Student: The target is the tail tube protein: MDVTTAIETLVSHLSARLAVPVRVSGMEDERPVPVVLIEDWDITDRTYHNSAFSGQAVDPEDGVEKRYHRFYYDMRVELVVRHHDDVLAHRILDSLRSELAMVREEPHLFHDDLNDLKMRGSGGINHQFIEPKETELQQAIVLSSFHEVKRAISQYDTIEDILNDFTIID
The starting minibinder is: MSMLKLIEMLEKMSDEDLQEFASLIKEMKKKKGEELHEVIFKMRRLMRKFLPDEDDDEFIDEIIERVVQ

Backbone model:
Amino acid sequence: MDVTTAIETLVSHLSARLAVPVRVSGMEDERPVPVVLIEDWDITDRTYHNSAFSGQAVDPEDGVEKRYHRFYYDMRVELVVRHHDDVLAHRILDSLRSELAMVREEPHLFHDDLNDLKMRGSGGINHQFIEPKETELQQAIVLSSFHEVKRAISQYDTIEDILNDFTIID
Amino acid sequence: MSMLKLIEMLEKMSDEDLQEFASLIKEMKKKKGEELHEVIFKMRRLMRKFLPDEDDDEFIDEIIERVVQ
């Protein structure tokens, strides 16, 4: 799955299973409390050079023979539980961790292209002296997946033509 | 300009993105003035999908300059 699909799937999966809204930070003017926020993410490319090729087959969608390339990545995602009540914030975090543990046991329930989900360090409790009072609890995860590119055999000519435009001739 | 970095970027493109990239190259060679600026904007946005790091700005600029010359 590509990164956009990974984030959308995470929002959809958790929203269907948690009792609180799930949102992406910075995408809404007003964010509810209580909420689970996807606060941030980053990508580590794990693909070895010259080894992205994963197969060649006829694509059932259009009947065209294509070469398949997989670009494996780890996506670190920072999740934040926000609530006005500390006890309820911890209950939401426990529910979140339980749902993430279920994904870890059967990654295909999340998405067919998910290879693994790992839980990473949770952040400390942040108590803010803000009215109304808020508790923030952090949970980091790492999603191990791949981005698959399907390329029609004819498109290799396109790549070659592009590269020829950038070849230096003295 | 790094030909390896160019190859790596192109390898990550879908058929649709690759066709758009090729089409924008042709447009950048043809268009002038305001139309050229619009095509350059589209090209930057496309390359940014595969080169999101701030450190990639110089490479993106080199690609655009090479095509426009």
């Amino acid at each position: 799955m590509d990164v956009t699909t990974a984030i959308e799937t995470l929002v959809s999966h958790l929203s269907a299973r948690l009792a609180v809204p799930v949102r992406v930070s910075g995408m809404e003017d007003e964010r509810p409390v209580p909420v689970v926020l996807i606060e941030d993410w980053d990508i580590t490319d794990r693909t070895y050079h010259n080894s992205a090729f994963s197969g060649q087959a006829v694509d059932p969608e259009d009947g065209v023979e294509k070469r398949y390339h997989r670009f494996y990545y780890d996506m670190r995602v920072e999740l934040v539980v926000r609530h006005h009540d500390d006890v309820l914030a911890h209950r939401i975090l426990d529910s979140l961790r339980s749902e993430l543990a279920m994904v870890r046991e059967e990654p295909h329930l999340f998405h067919d292209d998910l290879n693994d989900l790992k839980m990473r360090g949770s952040g400390g409790i942040n108590h803010q002296f803000i009215e109304p009072k808020e508790t923030e609890l952090q949970q980091a995860i790492v999603l191990s997946s791949f981005h698959e590119v399907k390329r029609a055999i004819s498109q290799y000519d396109t790549i070659e033509d592009i590269l020829n435009d950038f070849t230096i001739i003295d | 300009m790094s030909m390896l970095k160019l190859i790596e970027m192109l390898e990550k493109m879908s058929d649709e993105d690759l066709q758009e990239f090729a089409s924008l190259i042709k447009e950048m060679k043809k268009k002038k003035g305001e139309e050229l600026h619009e095509v350059i904007f589209k090209m930057r946005r496309l390359m940014r999908k595969f080169l999101p790091d701030e450190d990639d700005d110089e490479f993106i600029d080199e690609i655009i300059e090479r095509v426009v010359q």

Tutor: Every structure and binding outcome here is a prediction, with no measured affinity behind it.

Student: The first design puts I63Y in the binder's fourth helix. What does it do?

Tutor: I63 has no dependable contacts, because the starting binder cannot be placed reliably on the target. The predicted effect is negative. The tyrosine version is also unplaced, so contacts offer no explanation.

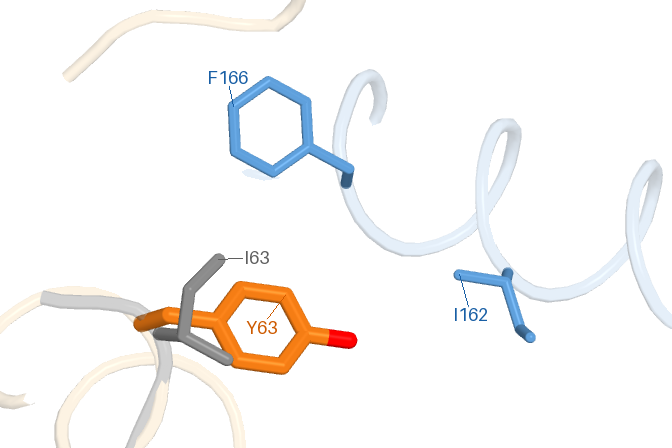
I63Y near target I162 and F166, with the old side chain gray, the new one orange and target residues blue. Dashes in these pictures mark polar contacts in a single prediction; the text counts only contacts that most of the models share.

Student: What about L18A with Q19A, in the second helix?

Tutor: Neither original residue has a known partner yet. Together the substitutions have a negative predicted effect, and the docking remains uncertain. Alanine offers less surface for packing, but I cannot blame either position.

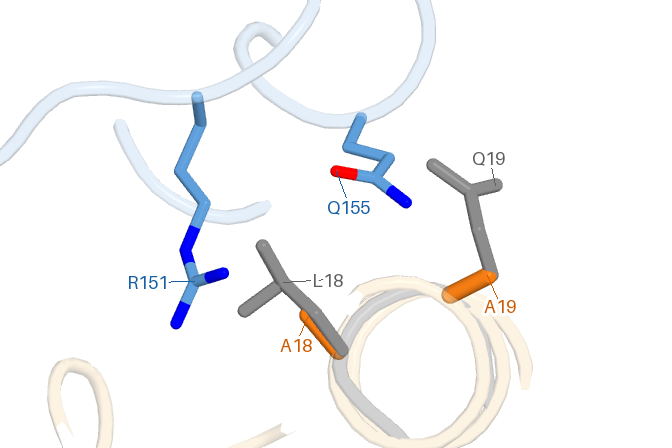
L18A and Q19A near target R151 and Q155.

Student: And E8D with K12S, in the first helix?

Tutor: These also begin without reliable contacts, and the prediction is again negative. No trustworthy complex emerges. Both new residues favor helices less than the old ones, which might contribute.

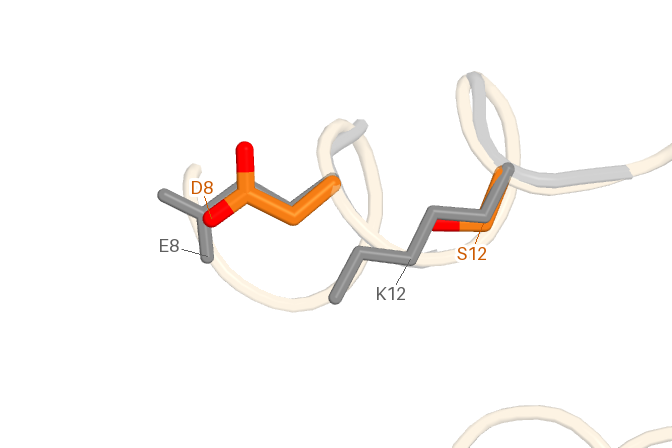
E8D and K12S, with no target residue close enough to draw.

Student: Suppose K12E reverses that lysine's charge.

Tutor: K12's partners are still undefined. The effect comes out negative in the prediction, with no settled arrangement to explain it. The starting binder remains the parent sequence.

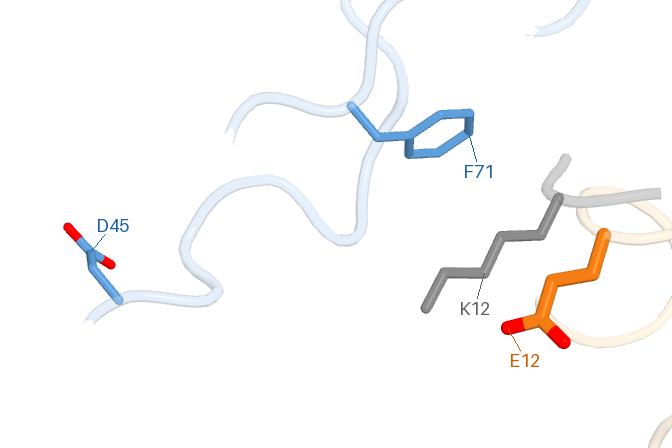
K12E with target D45 and F71.

Student: Next come E11M, late in the first helix, and M13L, in the following loop.

Tutor: Neither E11 nor M13 has established contacts. The predicted effect is strongly positive, and the binder now docks convincingly. M11 rests against the target's H69, F71 and Y156, while the backbones of M11 and L13 both hydrogen-bond to target R151. Methionine plausibly suits that aromatic patch better than charged glutamate, though this design cannot divide the credit. Both substitutions enter the parent sequence.

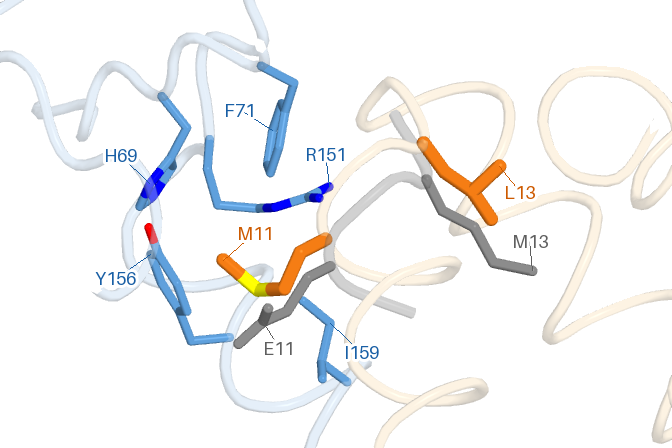
E11M and M13L with target H69, F71, R151, Y156 and I159.

Student: How does D15H fare, in the second helix?

Tutor: D15 lies against the target's R151 and Q155, forming a salt bridge with R151 and a hydrogen bond to the backbone of A152. Histidine has a large negative predicted effect. The binder loses its defined position, probably because a bulky ring without negative charge cannot replace those interactions.

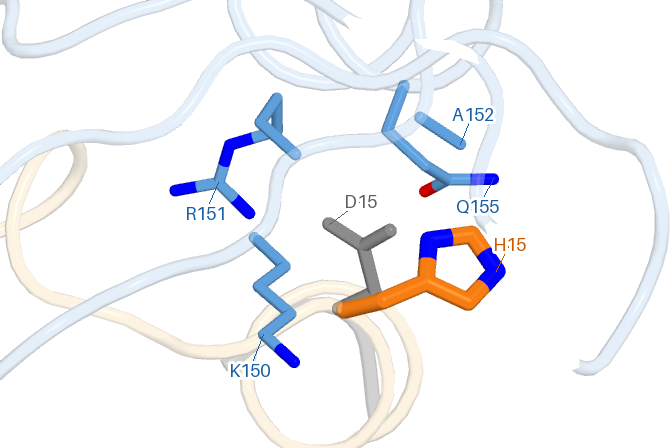
D15H with target K150, R151, A152 and Q155.

Student: What if D15Q is combined with I7M?

Tutor: I7, in the first helix, touches target L163, and D15 has the partners just described. The result is predicted to be strongly negative, and the docking becomes unreliable. Glutamine cannot form the salt bridge, a likely cost, but I7M may contribute too.

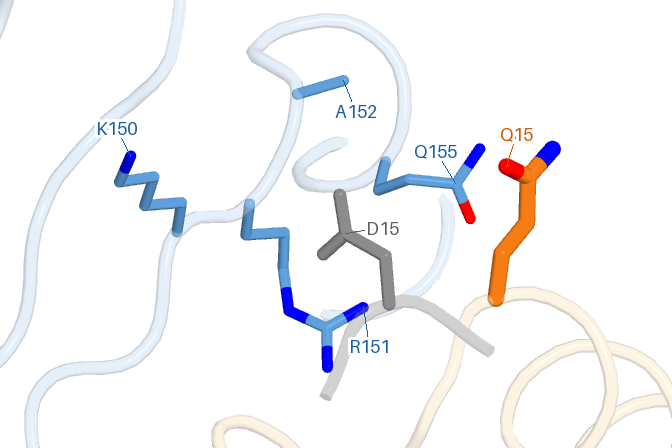
D15Q with target K150, R151, A152 and Q155.

Student: Back at position 63, what does I63L do?

Tutor: In the parent sequence, I63 leans on target F166. Here the predicted effect is positive. Leucine keeps that contact; elsewhere, binder P52 gains contact with target I43, and binder R66 loses a hydrogen bond to F166's backbone. Leucine's greater liking for helices may help, but the contacts give no clear reason. L63 is carried forward.

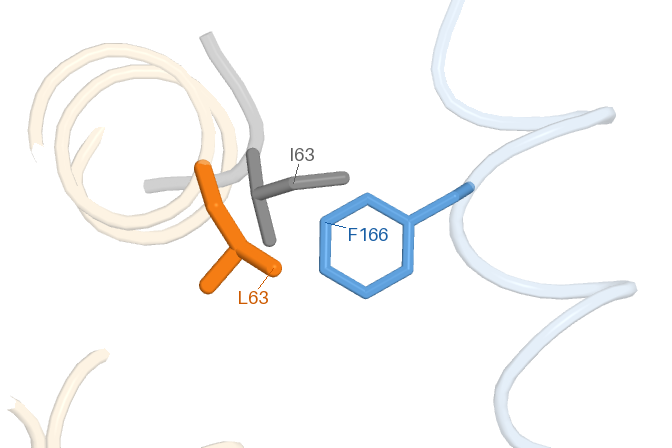
I63L with target F166.

Student: How about K12I together with F50D?

Tutor: K12 forms a salt bridge with target D45, lies against F71 and hydrogen-bonds through its backbone to H147. F50, in the third helix, meets the target's D2 and H147. The pair is sharply negative in the prediction, leaving no credible placement. Losing the salt bridge could be responsible, as could replacing an aromatic ring with an acid beside D2.

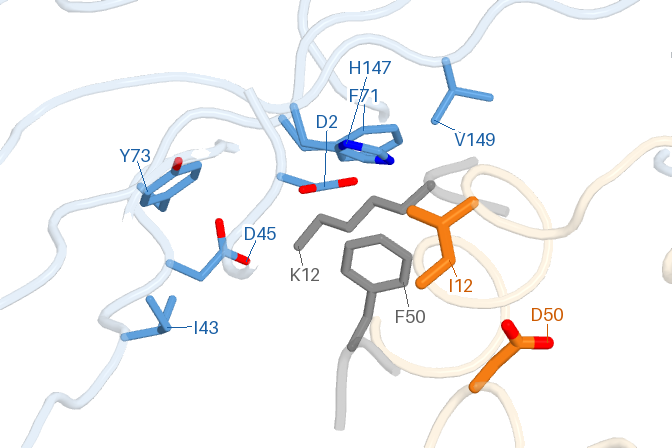
K12I and F50D with target D2, I43, D45, F71, Y73, H147 and V149.

Student: And L18F with P52I?

Tutor: L18 nestles against the target's T158 and I159, while P52, in the loop after the third helix, touches its V3, W41 and I43. A large negative effect is predicted, and the complex is no longer well defined. Phenylalanine may crowd the target helix, or the loop may need proline's rigidity; the two cannot be separated here.

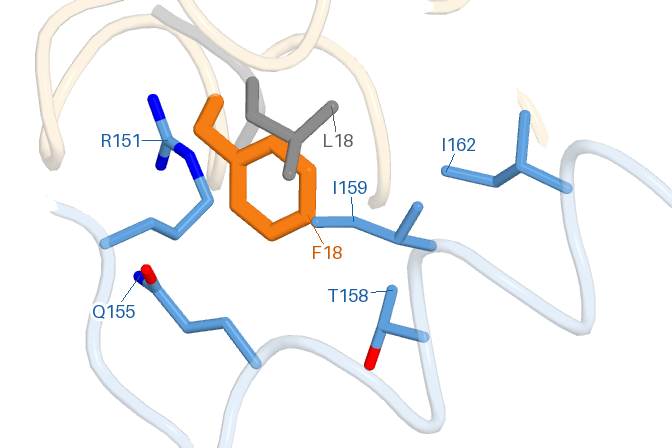
L18F with target R151, Q155, T158, I159 and I162.

Student: What happens if M11E restores the original glutamate?

Tutor: M11 currently touches target H69 and hydrogen-bonds through its backbone to R151. The reversal has a strongly negative predicted effect. Reliable docking disappears although L13 remains, which isolates methionine's importance. Placing an acid against this largely aromatic patch is probably costly.

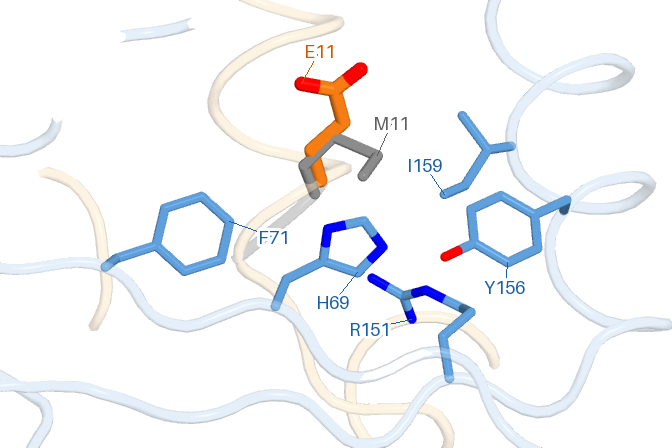
M11E with target H69, F71, R151, Y156 and I159.

Student: What does D53N do, in the loop after the third helix?

Tutor: D53 sits against target D42. The prediction for asparagine is positive. N53 keeps that contact and adds a hydrogen bond to the backbone of target I43. The amide likely removes repulsion between two acids while supplying a hydrogen-bond donor. It joins the parent sequence.

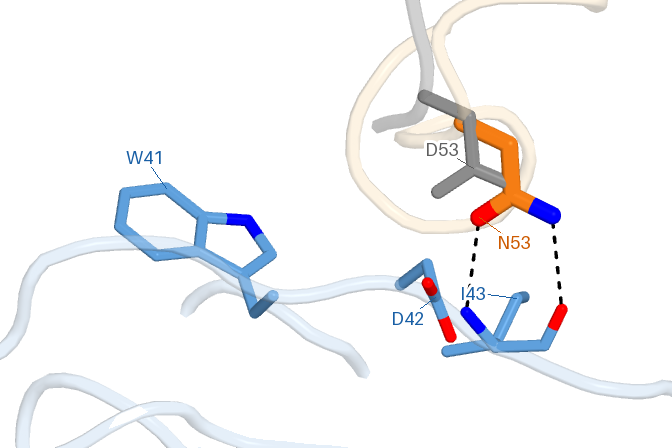
D53N with target W41, D42 and I43.

Student: What about L13P, between the first two helices?

Tutor: L13's contact is its backbone hydrogen bond to target R151. Proline's predicted effect is negative, and by a wide margin. The bond survives, but the binder shifts: its M1 loses target F166, and its M3 loses both L163 and F166. Proline may reshape the loop and so displace the first helix.

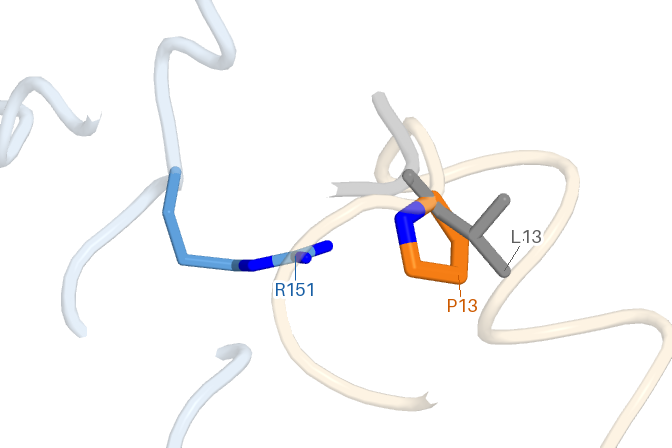
L13P with target R151.

Student: Next is M11I with A22L.

Tutor: M11 now rests on target Y156 and keeps its backbone bond to R151. A22, in the second helix, only grazes the target's T158 and I162. This combination has a heavily negative predicted effect, with no dependable docking. Branched isoleucine may fit worse than flexible methionine, or leucine may lack room at position 22.

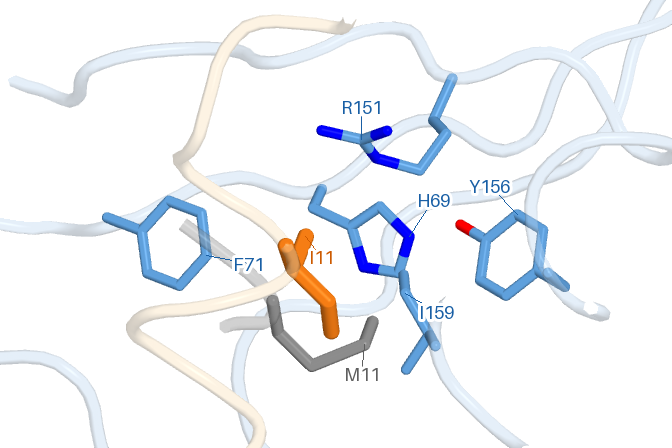
M11I with target H69, F71, R151, Y156 and I159.

Student: And L18K alone?

Tutor: L18 still lies against target T158 and I159. For lysine, the prediction is strongly negative, and the binder's placement becomes uncertain. A charge probably suits this largely nonpolar contact poorly, especially near target R151.

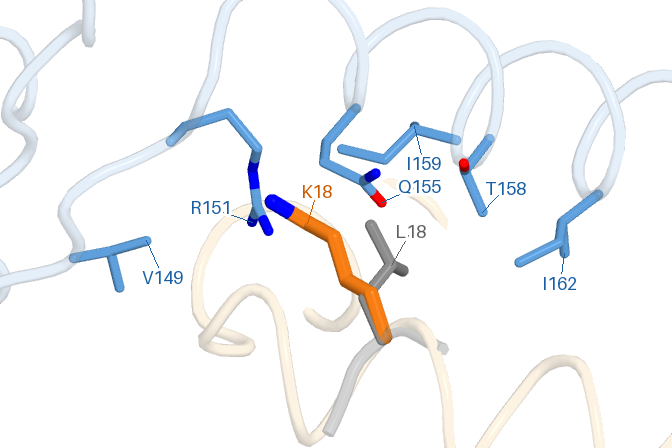
L18K with target V149, R151, Q155, T158, I159 and I162.

Student: How does L10F turn out, in the first helix?

Tutor: L10 fits against the target's I159, I162 and L163, with its backbone hydrogen-bonded to R151. The predicted effect is large and negative. No convincing complex remains, which suggests that the ring is too bulky for this spot, despite being hydrophobic.

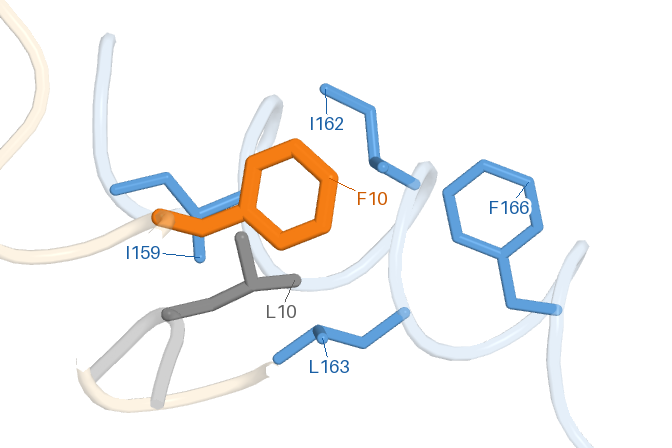
L10F with target I159, I162, L163 and F166.

Student: What does L13I do?

Tutor: L13 again offers its backbone bond to target R151. Isoleucine is strongly negative in the prediction, although that bond persists. Binder R66 regains its hydrogen bond to the backbone of target F166, but binder M3 loses target L163, and binder K49 loses both its contact with target D2 and its backbone pairing with V3. Like proline, isoleucine restricts the backbone, so it may strain the loop.

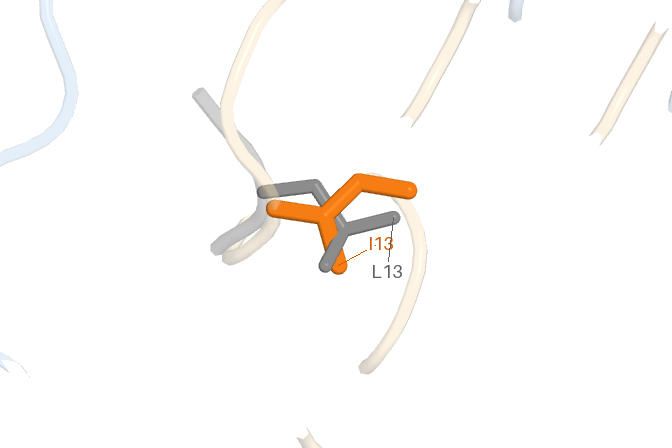
L13I, with no target residue close enough to draw.

Student: And D15E?

Tutor: D15 bridges to target R151, bonds to the backbone of A152 and touches Q155. Though the charge is preserved, the predicted effect is strongly negative. E15 retains only the Q155 contact, and binder M3 loses target L163. The extra carbon apparently misplaces the carboxylate. Along with the histidine and glutamine designs, this suggests that both length and charge matter.

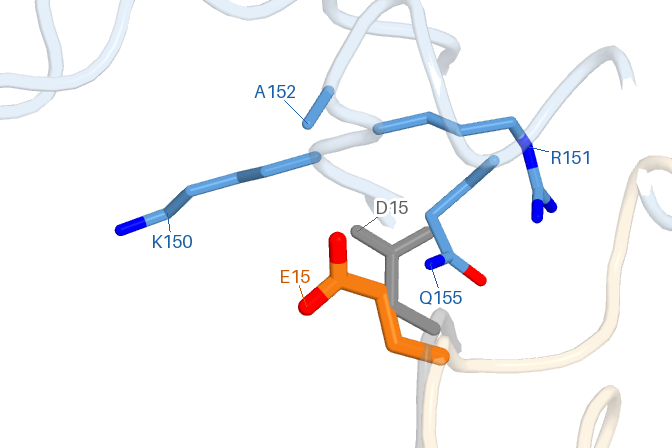
D15E with target K150, R151, A152 and Q155.

Student: Which design is best overall?

Tutor: The one carrying E11M, M13L, I63L and D53N, which has a confidently modelled interface and is predicted to bind far better than the start: MSMLKLIEMLMKLSDEDLQEFASLIKEMKKKKGEELHEVIFKMRRLMRKFLPNEDDDEFIDELIERVVQ

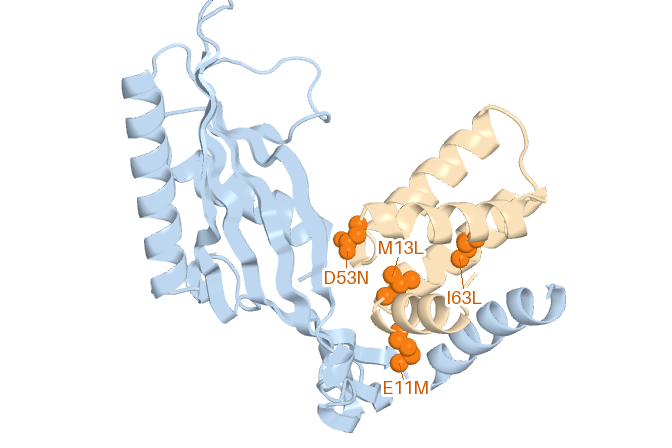
The final complex, with the target pale blue, the binder pale orange and side chains that differ from the start as orange spheres.

Student: So what does this target want from a binder?

Tutor: The predictions favor hydrophobic cover for the target's helical I159, I162, L163 and F166. Binder L10 and L18 sit at one end, supported by L6, I7 and F21, while M1, M3, I25, L63 and V67 gather around F166. Leucine is preferred to phenylalanine at 10, lysine at 18 and isoleucine at 63.

Target R151 appears to be the polar anchor. It hydrogen-bonds to the backbone of binder residues 10, 11 and 13 and pairs with D15. The favored arrangement is a short acid at 15, leucine in the loop at 13, and methionine at 11 beside target Y156.

Along the target's strands, the predictions favor a neutral amide at binder position 53, next to D42 and I43. The model also pairs binder K12 with target D45 and uses F50 and P52 for packing, though none was changed alone in a docked parent sequence.

They argue against charges at 11 or 18, extra bulk at 10, proline or isoleucine at 13, and even a slightly longer acid at 15.